Client: What is the target?

Consultant: It is the ribosome maturation factor RimM from a Chitinophagales bacterium, possibly just one domain.

Target sequence: MNTDELSEIGYVVRTHGVKGQLRISLNENIKELLTGGALFLLQKGRQIPFFIKELEYINASDILVLFEDINSKEEADMYARKPVWGKKELMETELKKEETGYIDFSVVDENKKEIGRVTDQIDMHEYELIEVEYNGKHILIPLHQETFIEADEKNKILCLKIPEGLLDIFSD

Client: Where does this 79-residue minibinder sit on it?

Starting design: MRDRVILIRLEKGFTLKMTKRGKLFLEFNGFVYKLDLENFEEVEEFLRELLKEAGLSEEFFKEFMEAMFDLIRKWHRRQ

Predicted structure:
Amino acid sequence: MNTDELSEIGYVVRTHGVKGQLRISLNENIKELLTGGALFLLQKGRQIPFFIKELEYINASDILVLFEDINSKEEADMYARKPVWGKKELMETELKKEETGYIDFSVVDENKKEIGRVTDQIDMHEYELIEVEYNGKHILIPLHQETFIEADEKNKILCLKIPEGLLDIFSD
Amino acid sequence: MRDRVILIRLEKGFTLKMTKRGKLFLEFNGFVYKLDLENFEEVEEFLRELLKEAGLSEEFFKEFMEAMFDLIRKWHRRQ
């Protein structure tokens, strides 16, 4: 059996009330949670599923949750200030949904000047970060609407608008 | 397959991010810096200089370092 992949989706801020509710601060881009769904809490070093019995959104990022098997403040206190995990399916796709790898693409600037070759692509949550070999060093260029111009998949060319001052750091 | 970043947002526009592969990044003032944990003394020196130039206190530096270690510990527990 393949292990279900879990992602950290938030953090228990504190307990709330005497029933065993937990206030959880959610990361960005988490799909709407539903009663009956599972979240995972650390118990003795293991990620253990707990099913949502009651759920209330306090604001865009914070929720109050009562789990079916946590029925008192004392039980809930064990999880205060600890991470909360969920199944990978809880992550929303952003507007920038490109999962396309650009590794080994040649990067050019908006004037078509060659900058370097992509050596890594790193998911930074809200954007992708491209690691590019430039002048014997690796520079980091965020990919988003203000930097991305176009990609030529056939020729493996990535055209970016390089942030002002980025290359000067390496020129000295 | 994409791993999710764990992060801590700090005051004054600093954000620390840790990837599943254990890469640690600092976002500040529109720039992204890789913090190489294999060369921690260089990372600490860099951070002290950066925070000193920003006029930030030793108390903030301590909070910053605690946040960084919290991210590292979270990453280890995911392993």

Consultant: Mainly along the target's strands and loop from Asp120 to Leu129, which mix acidic and hydrophobic side chains. All structures and binding changes here are computed predictions, not observations. Each step mutates the reference, the best binder so far.

Client: The first step puts isoleucine in place of Arg9, proline in place of Leu10 and arginine in place of Lys23. Does affinity rise or fall?

Consultant: Predicted affinity rises sharply, making this the reference. Arg23, in the binder's third strand, keeps the salt bridge to target Asp120 and adds packing on Ile122. The pose shifts, and binder Asp3 and Val5 form backbone hydrogen bonds with target Asp123. These gains may outweigh lost salt bridges from binder Arg4, Arg9 and Arg21, but no single mutation can be credited.

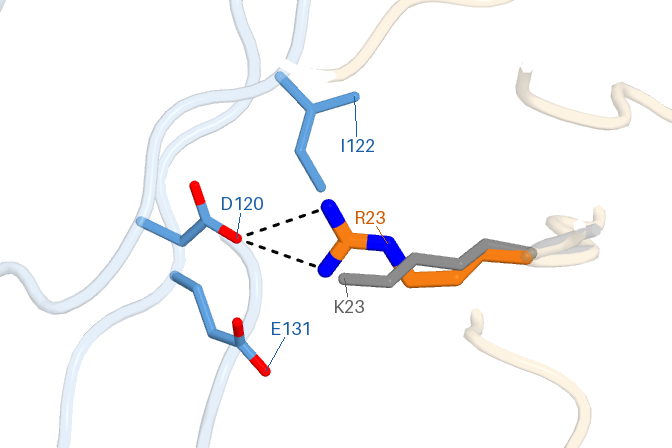
Arginine in place of Lys23, old binder overlaid on the new pose, with the old side chain gray, the new orange, and target Asp120, Ile122 and Glu131 blue. Dashes in these pictures mark polar contacts in a single prediction; only those that persist from model to model count as bonds in the text.

Client: With methionine in place of Leu7, glycine in place of Phe25 and valine in place of Arg78, is affinity lost?

Consultant: Yes, the prediction is weaker, with a different pose. Only Phe25 has steady contacts to lose: its ring lies against target Ile122, Met124, Leu129 and Leu140. Glycine probably leaves that hydrophobic patch uncovered.

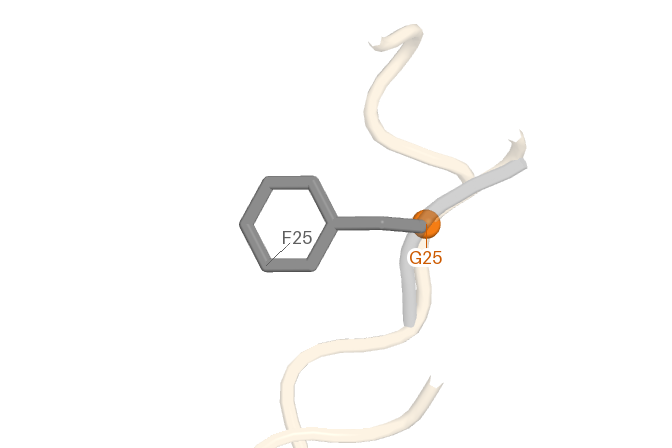
Glycine in place of Phe25, old binder overlaid on the new pose.

Client: After serine in place of Met1, arginine in place of Glu11 and lysine in place of Glu42, how well does it bind?

Consultant: Better, by prediction, and these mutations carry forward into a new reference. None touches the target steadily, although binder Pro10 gains packing on target Phe51. Added positive charge might suit the acidic site, but the contacts don't settle the cause.

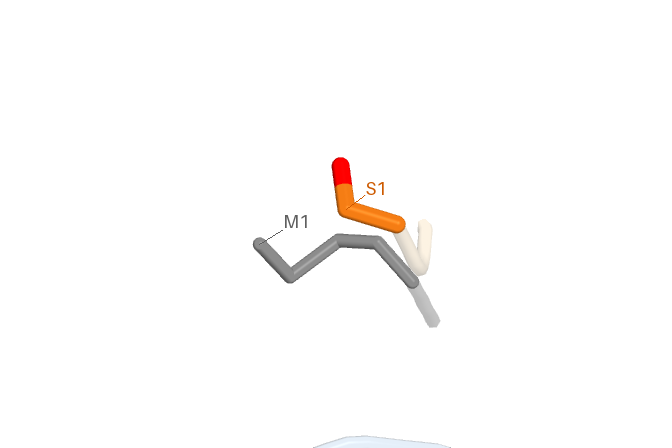
Serine in place of Met1, with no target residue nearby.

Client: How does affinity respond to leucine in place of Arg4, valine in place of Ile6 and alanine in place of Phe31?

Consultant: It is predicted to fall. Binder positions 4 and 6 keep their contacts, so the likelier cause is in the fourth strand, where alanine cannot reach target Leu166 as Phe31 does.

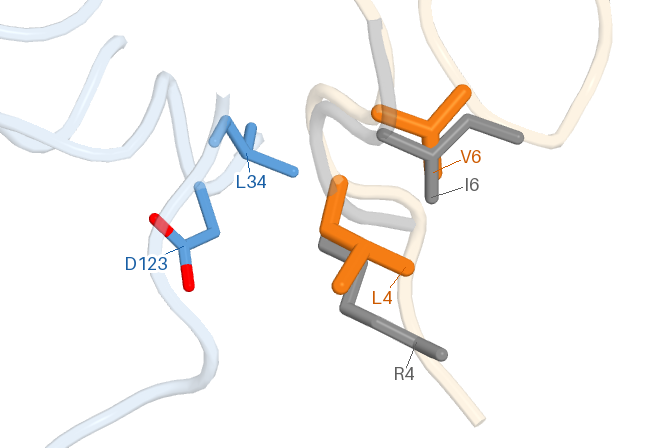
Leucine in place of Arg4 and valine in place of Ile6, with target Leu34 and Asp123.

Client: Do leucine in place of Ile6, leucine in place of Lys17 and methionine in place of Arg23 cost affinity?

Consultant: Yes, heavily, in the model. Binder Leu17 and Met23 preserve the packing, but the salt bridges to target Glu126 and Asp120 go, as does the hydrogen bond to Met124's backbone. Hydrophobic contact alone seems a poor substitute beside these acids.

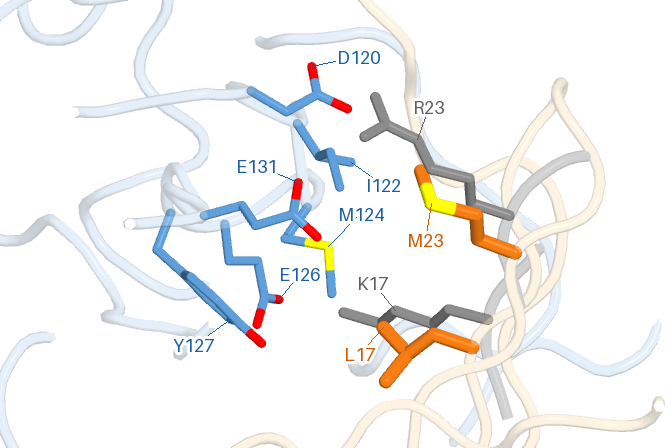
Leucine in place of Lys17 and methionine in place of Arg23, with target Asp120, Ile122, Met124 and Glu126.

Client: What is binding like with histidine in place of Arg2, methionine in place of Val32 and phenylalanine in place of Lys34?

Consultant: It is expected to be far weaker, and no reliable pose emerges. In the reference, Arg2 pairs with target Glu128 and Val32 rests on target Tyr127 and Leu129. Disturbing either could matter, but the cause remains unclear.

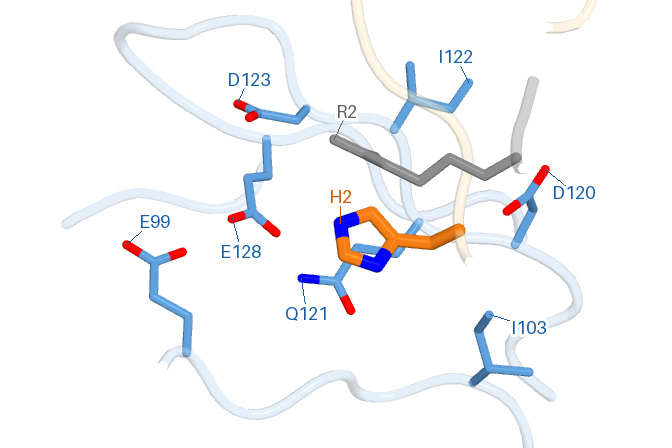
Histidine in place of Arg2, with target Asp123 and Glu128 among the surrounding residues.

Client: Explain whether affinity is gained or lost with leucine in place of Ile6, asparagine in place of Pro10 and glutamate in place of Lys17.

Consultant: The model predicts a large loss. Asn10 gives up proline's packing on target Gly36 and Phe51. Binder Glu17 finds hydrogen bonds to target His125 and Tyr127, but its negative charge cannot pair with Glu126. The pose shifts, and binder Glu27 loses target Tyr127.

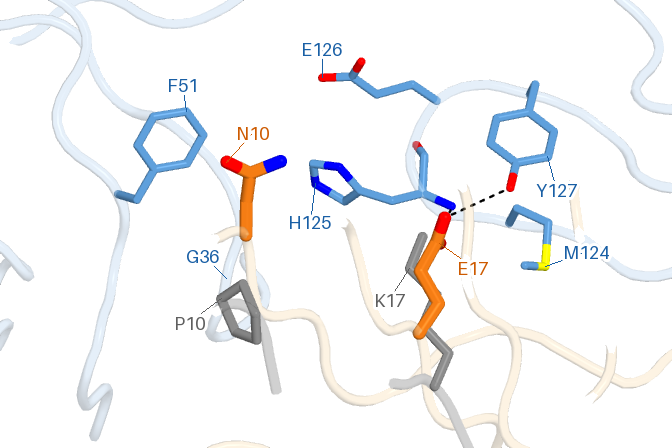
Glutamate in place of Lys17 and asparagine in place of Pro10, with target Gly36, Phe51, His125, Glu126 and Tyr127.

Client: Does binding weaken with serine in place of Ile8, asparagine in place of Pro10 and glutamine in place of Arg23?

Consultant: Yes, predicted binding drops steeply. The pose shifts, and the binder's first strand makes backbone hydrogen bonds to target Lys53, Leu55 and Tyr57. These apparently cannot replace the packing of Ile8 and Pro10 around target Gly36, or the salt bridge to Asp120, which glutamine reduces to a hydrogen bond.

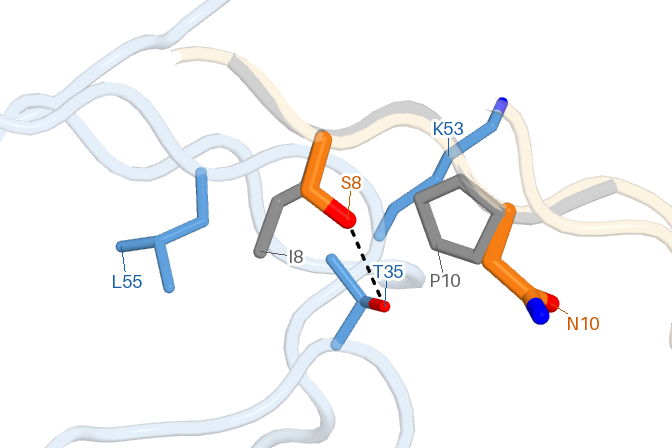
Serine in place of Ile8 and asparagine in place of Pro10, old binder overlaid on the new pose, with target Thr35, Lys53 and Leu55.

Client: After tryptophan in place of Ile6, leucine in place of Ile8 and tryptophan in place of Phe31, how does it fare?

Consultant: It is predicted to bind less well. Binder Leu8 keeps target Gly36 but loses Leu34 and His125, suggesting that isoleucine's branching fits better. The tryptophans add no contacts: Trp6 only grazes target Leu34, and Trp31 still meets Leu166.

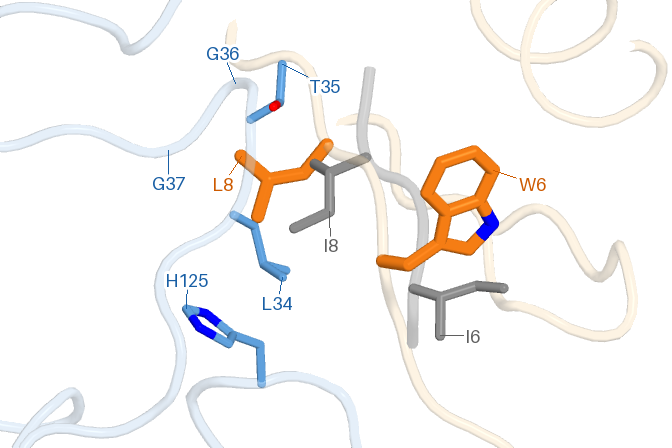
Leucine in place of Ile8 and tryptophan in place of Ile6, with target Leu34, Gly36 and His125.

Client: Which way does affinity move with glutamate in place of Asp3, alanine in place of Val5 and leucine in place of Phe25?

Consultant: Far down, by prediction. Backbone bonds to target Asp123 survive, but Ala5 loses valine's packing on target Met124 and His125, and Leu25 reaches only Met124. The pose shifts and binder Ile8 and Pro10 leave target Gly36, so smaller side chains may loosen the wider interface.

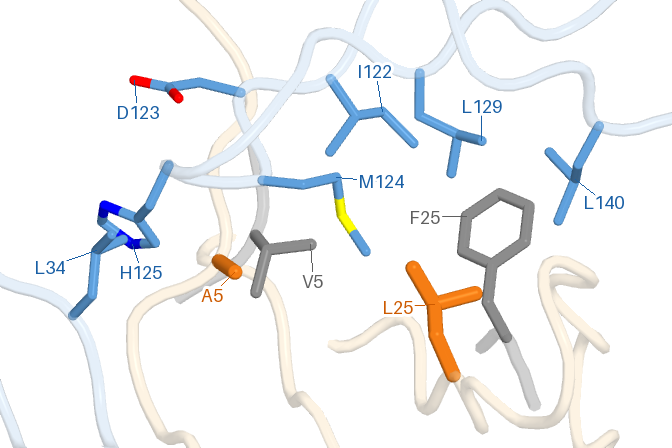
Alanine in place of Val5 and leucine in place of Phe25, with target Asp123, Met124, His125 and Leu129.

Client: Is affinity lost with tyrosine in place of Arg2, phenylalanine in place of Lys17 and tryptophan in place of Glu27?

Consultant: Yes, the computed loss is large. Salt bridges to target Glu128 and Glu126 disappear, along with the hydrogen bond to Tyr127, and the pose shifts. Aromatic rings seem unable to stand in for these charged partners.

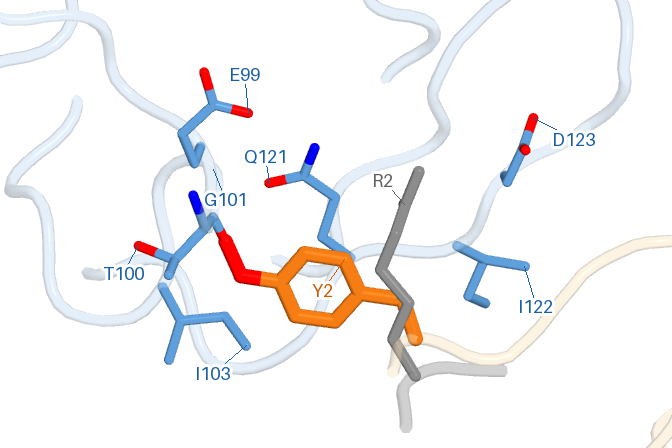
Tyrosine in place of Arg2, with target Ile103, Gln121 and Asp123 among its neighbours.

Client: How well does it bind after methionine in place of Leu7, isoleucine in place of Val32 and alanine in place of Lys34?

Consultant: Less well, the model suggests. Binder Ile32 actually adds packing on target Pro142, while positions 7 and 34 lose only glancing contacts, so the interface offers no clear explanation.

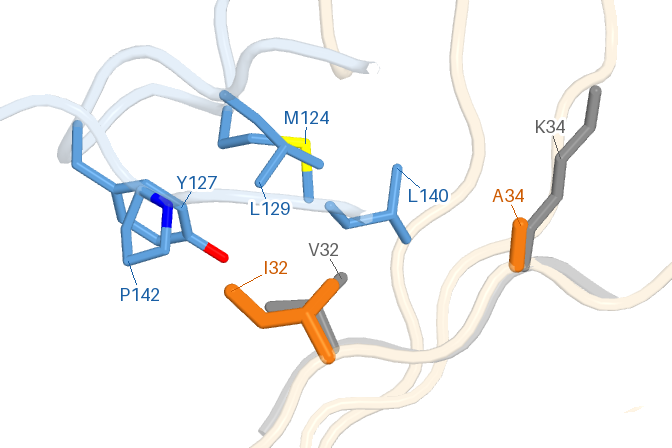
Isoleucine in place of Val32 and alanine in place of Lys34, with target Tyr127, Leu129, Leu140 and Pro142.

Client: Do lysine in place of Pro10, serine in place of Thr19 and tyrosine in place of Phe25 raise or lower affinity?

Consultant: They lower predicted affinity. Binder Lys10 loses target Gly36 and Phe51. Tyr25 keeps most of the hydrophobic patch but misses target Ile122, as do binder Ser19 and Arg23. Thinner packing in both regions is a plausible cause.

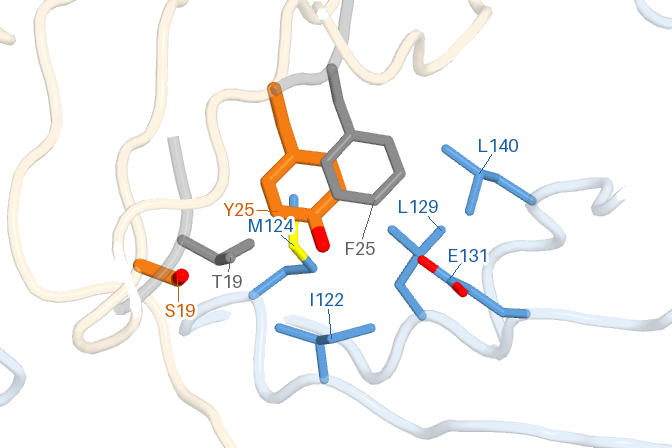
Tyrosine in place of Phe25 and serine in place of Thr19, with target Ile122, Met124, Leu129 and Leu140.

Client: Does affinity suffer with tryptophan in place of Val5, leucine in place of Glu27 and methionine in place of Phe31?

Consultant: Yes, predicted affinity falls greatly, with no trustworthy pose. Tryptophan may be too bulky where Val5 meets target Met124 and His125, and leucine's side chain cannot hydrogen-bond to Tyr127, but both explanations are tentative.

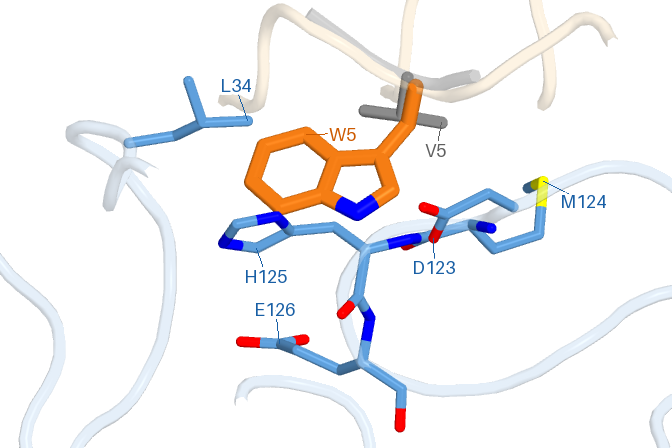
Tryptophan in place of Val5, overlaid on the reference pose, with target Asp123, Met124 and His125.

Client: After lysine in place of Arg2, histidine in place of Arg4 and lysine in place of Phe31, how is binding?

Consultant: It is modelled as weaker. Lys2 retains the salt bridge to target Glu128, and His4 still lies against target Asp123. The clearest loss is binder position 31's contact with target Leu166, a hydrophobic partner ill suited to lysine.

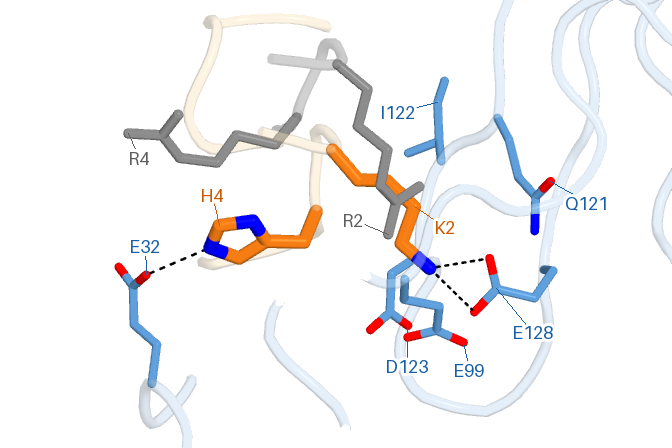
Lysine in place of Arg2 and histidine in place of Arg4, with target Gln121, Asp123 and Glu128.

Client: What happens to affinity with valine in place of Ile8, leucine in place of Phe25 and lysine in place of Tyr33?

Consultant: Predicted affinity is about the same, and the reference stands. These positions all lose their steady contacts, including Tyr33's with target Phe170, which leaves the tie unexplained. The pose is different, so the result says little about tolerance in the reference pose.

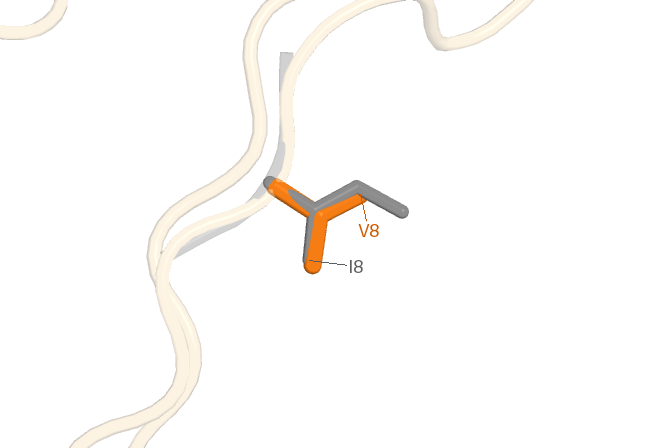
Valine in place of Ile8, old binder overlaid on the new pose.

Client: Which design comes out best?

Consultant: The one from step three, carrying Ser1, Ile9, Pro10, Arg11, Arg23 and Lys42. It is predicted to bind far better than the start, with a confidently modelled interface.

Final design: SRDRVILIIPRKGFTLKMTKRGRLFLEFNGFVYKLDLENFEKVEEFLRELLKEAGLSEEFFKEFMEAMFDLIRKWHRRQ

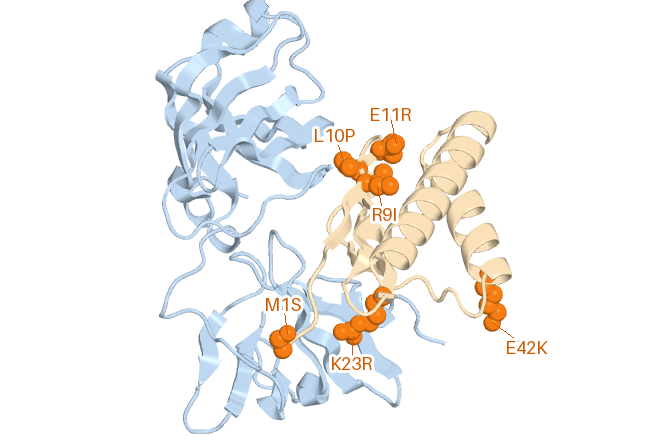
The final complex, target pale blue and binder pale orange, with side chains that differ from the start as orange spheres.

Client: What does this target want from a binder?

Consultant: The predictions favor positive side chains at binder positions 2, 17 and 23, facing target Glu128, Glu126 and Asp120. They also favor Glu27 hydrogen-bonding to target Tyr127, and the backbone of binder residues 3 and 5 pairing with target Asp123.

For packing, they favor binder Phe25 on the patch around target Met124 and Leu129, Phe31 on Leu166, Val5 against His125, Val32 on Tyr127 and Leu129, and Ile8 and Pro10 around Gly36. They disfavor removing or reversing those charges, shrinking the hydrophobic anchors or making them polar, and adding tryptophan for bulk. Because mutations come in groups, each single-position preference remains an inference.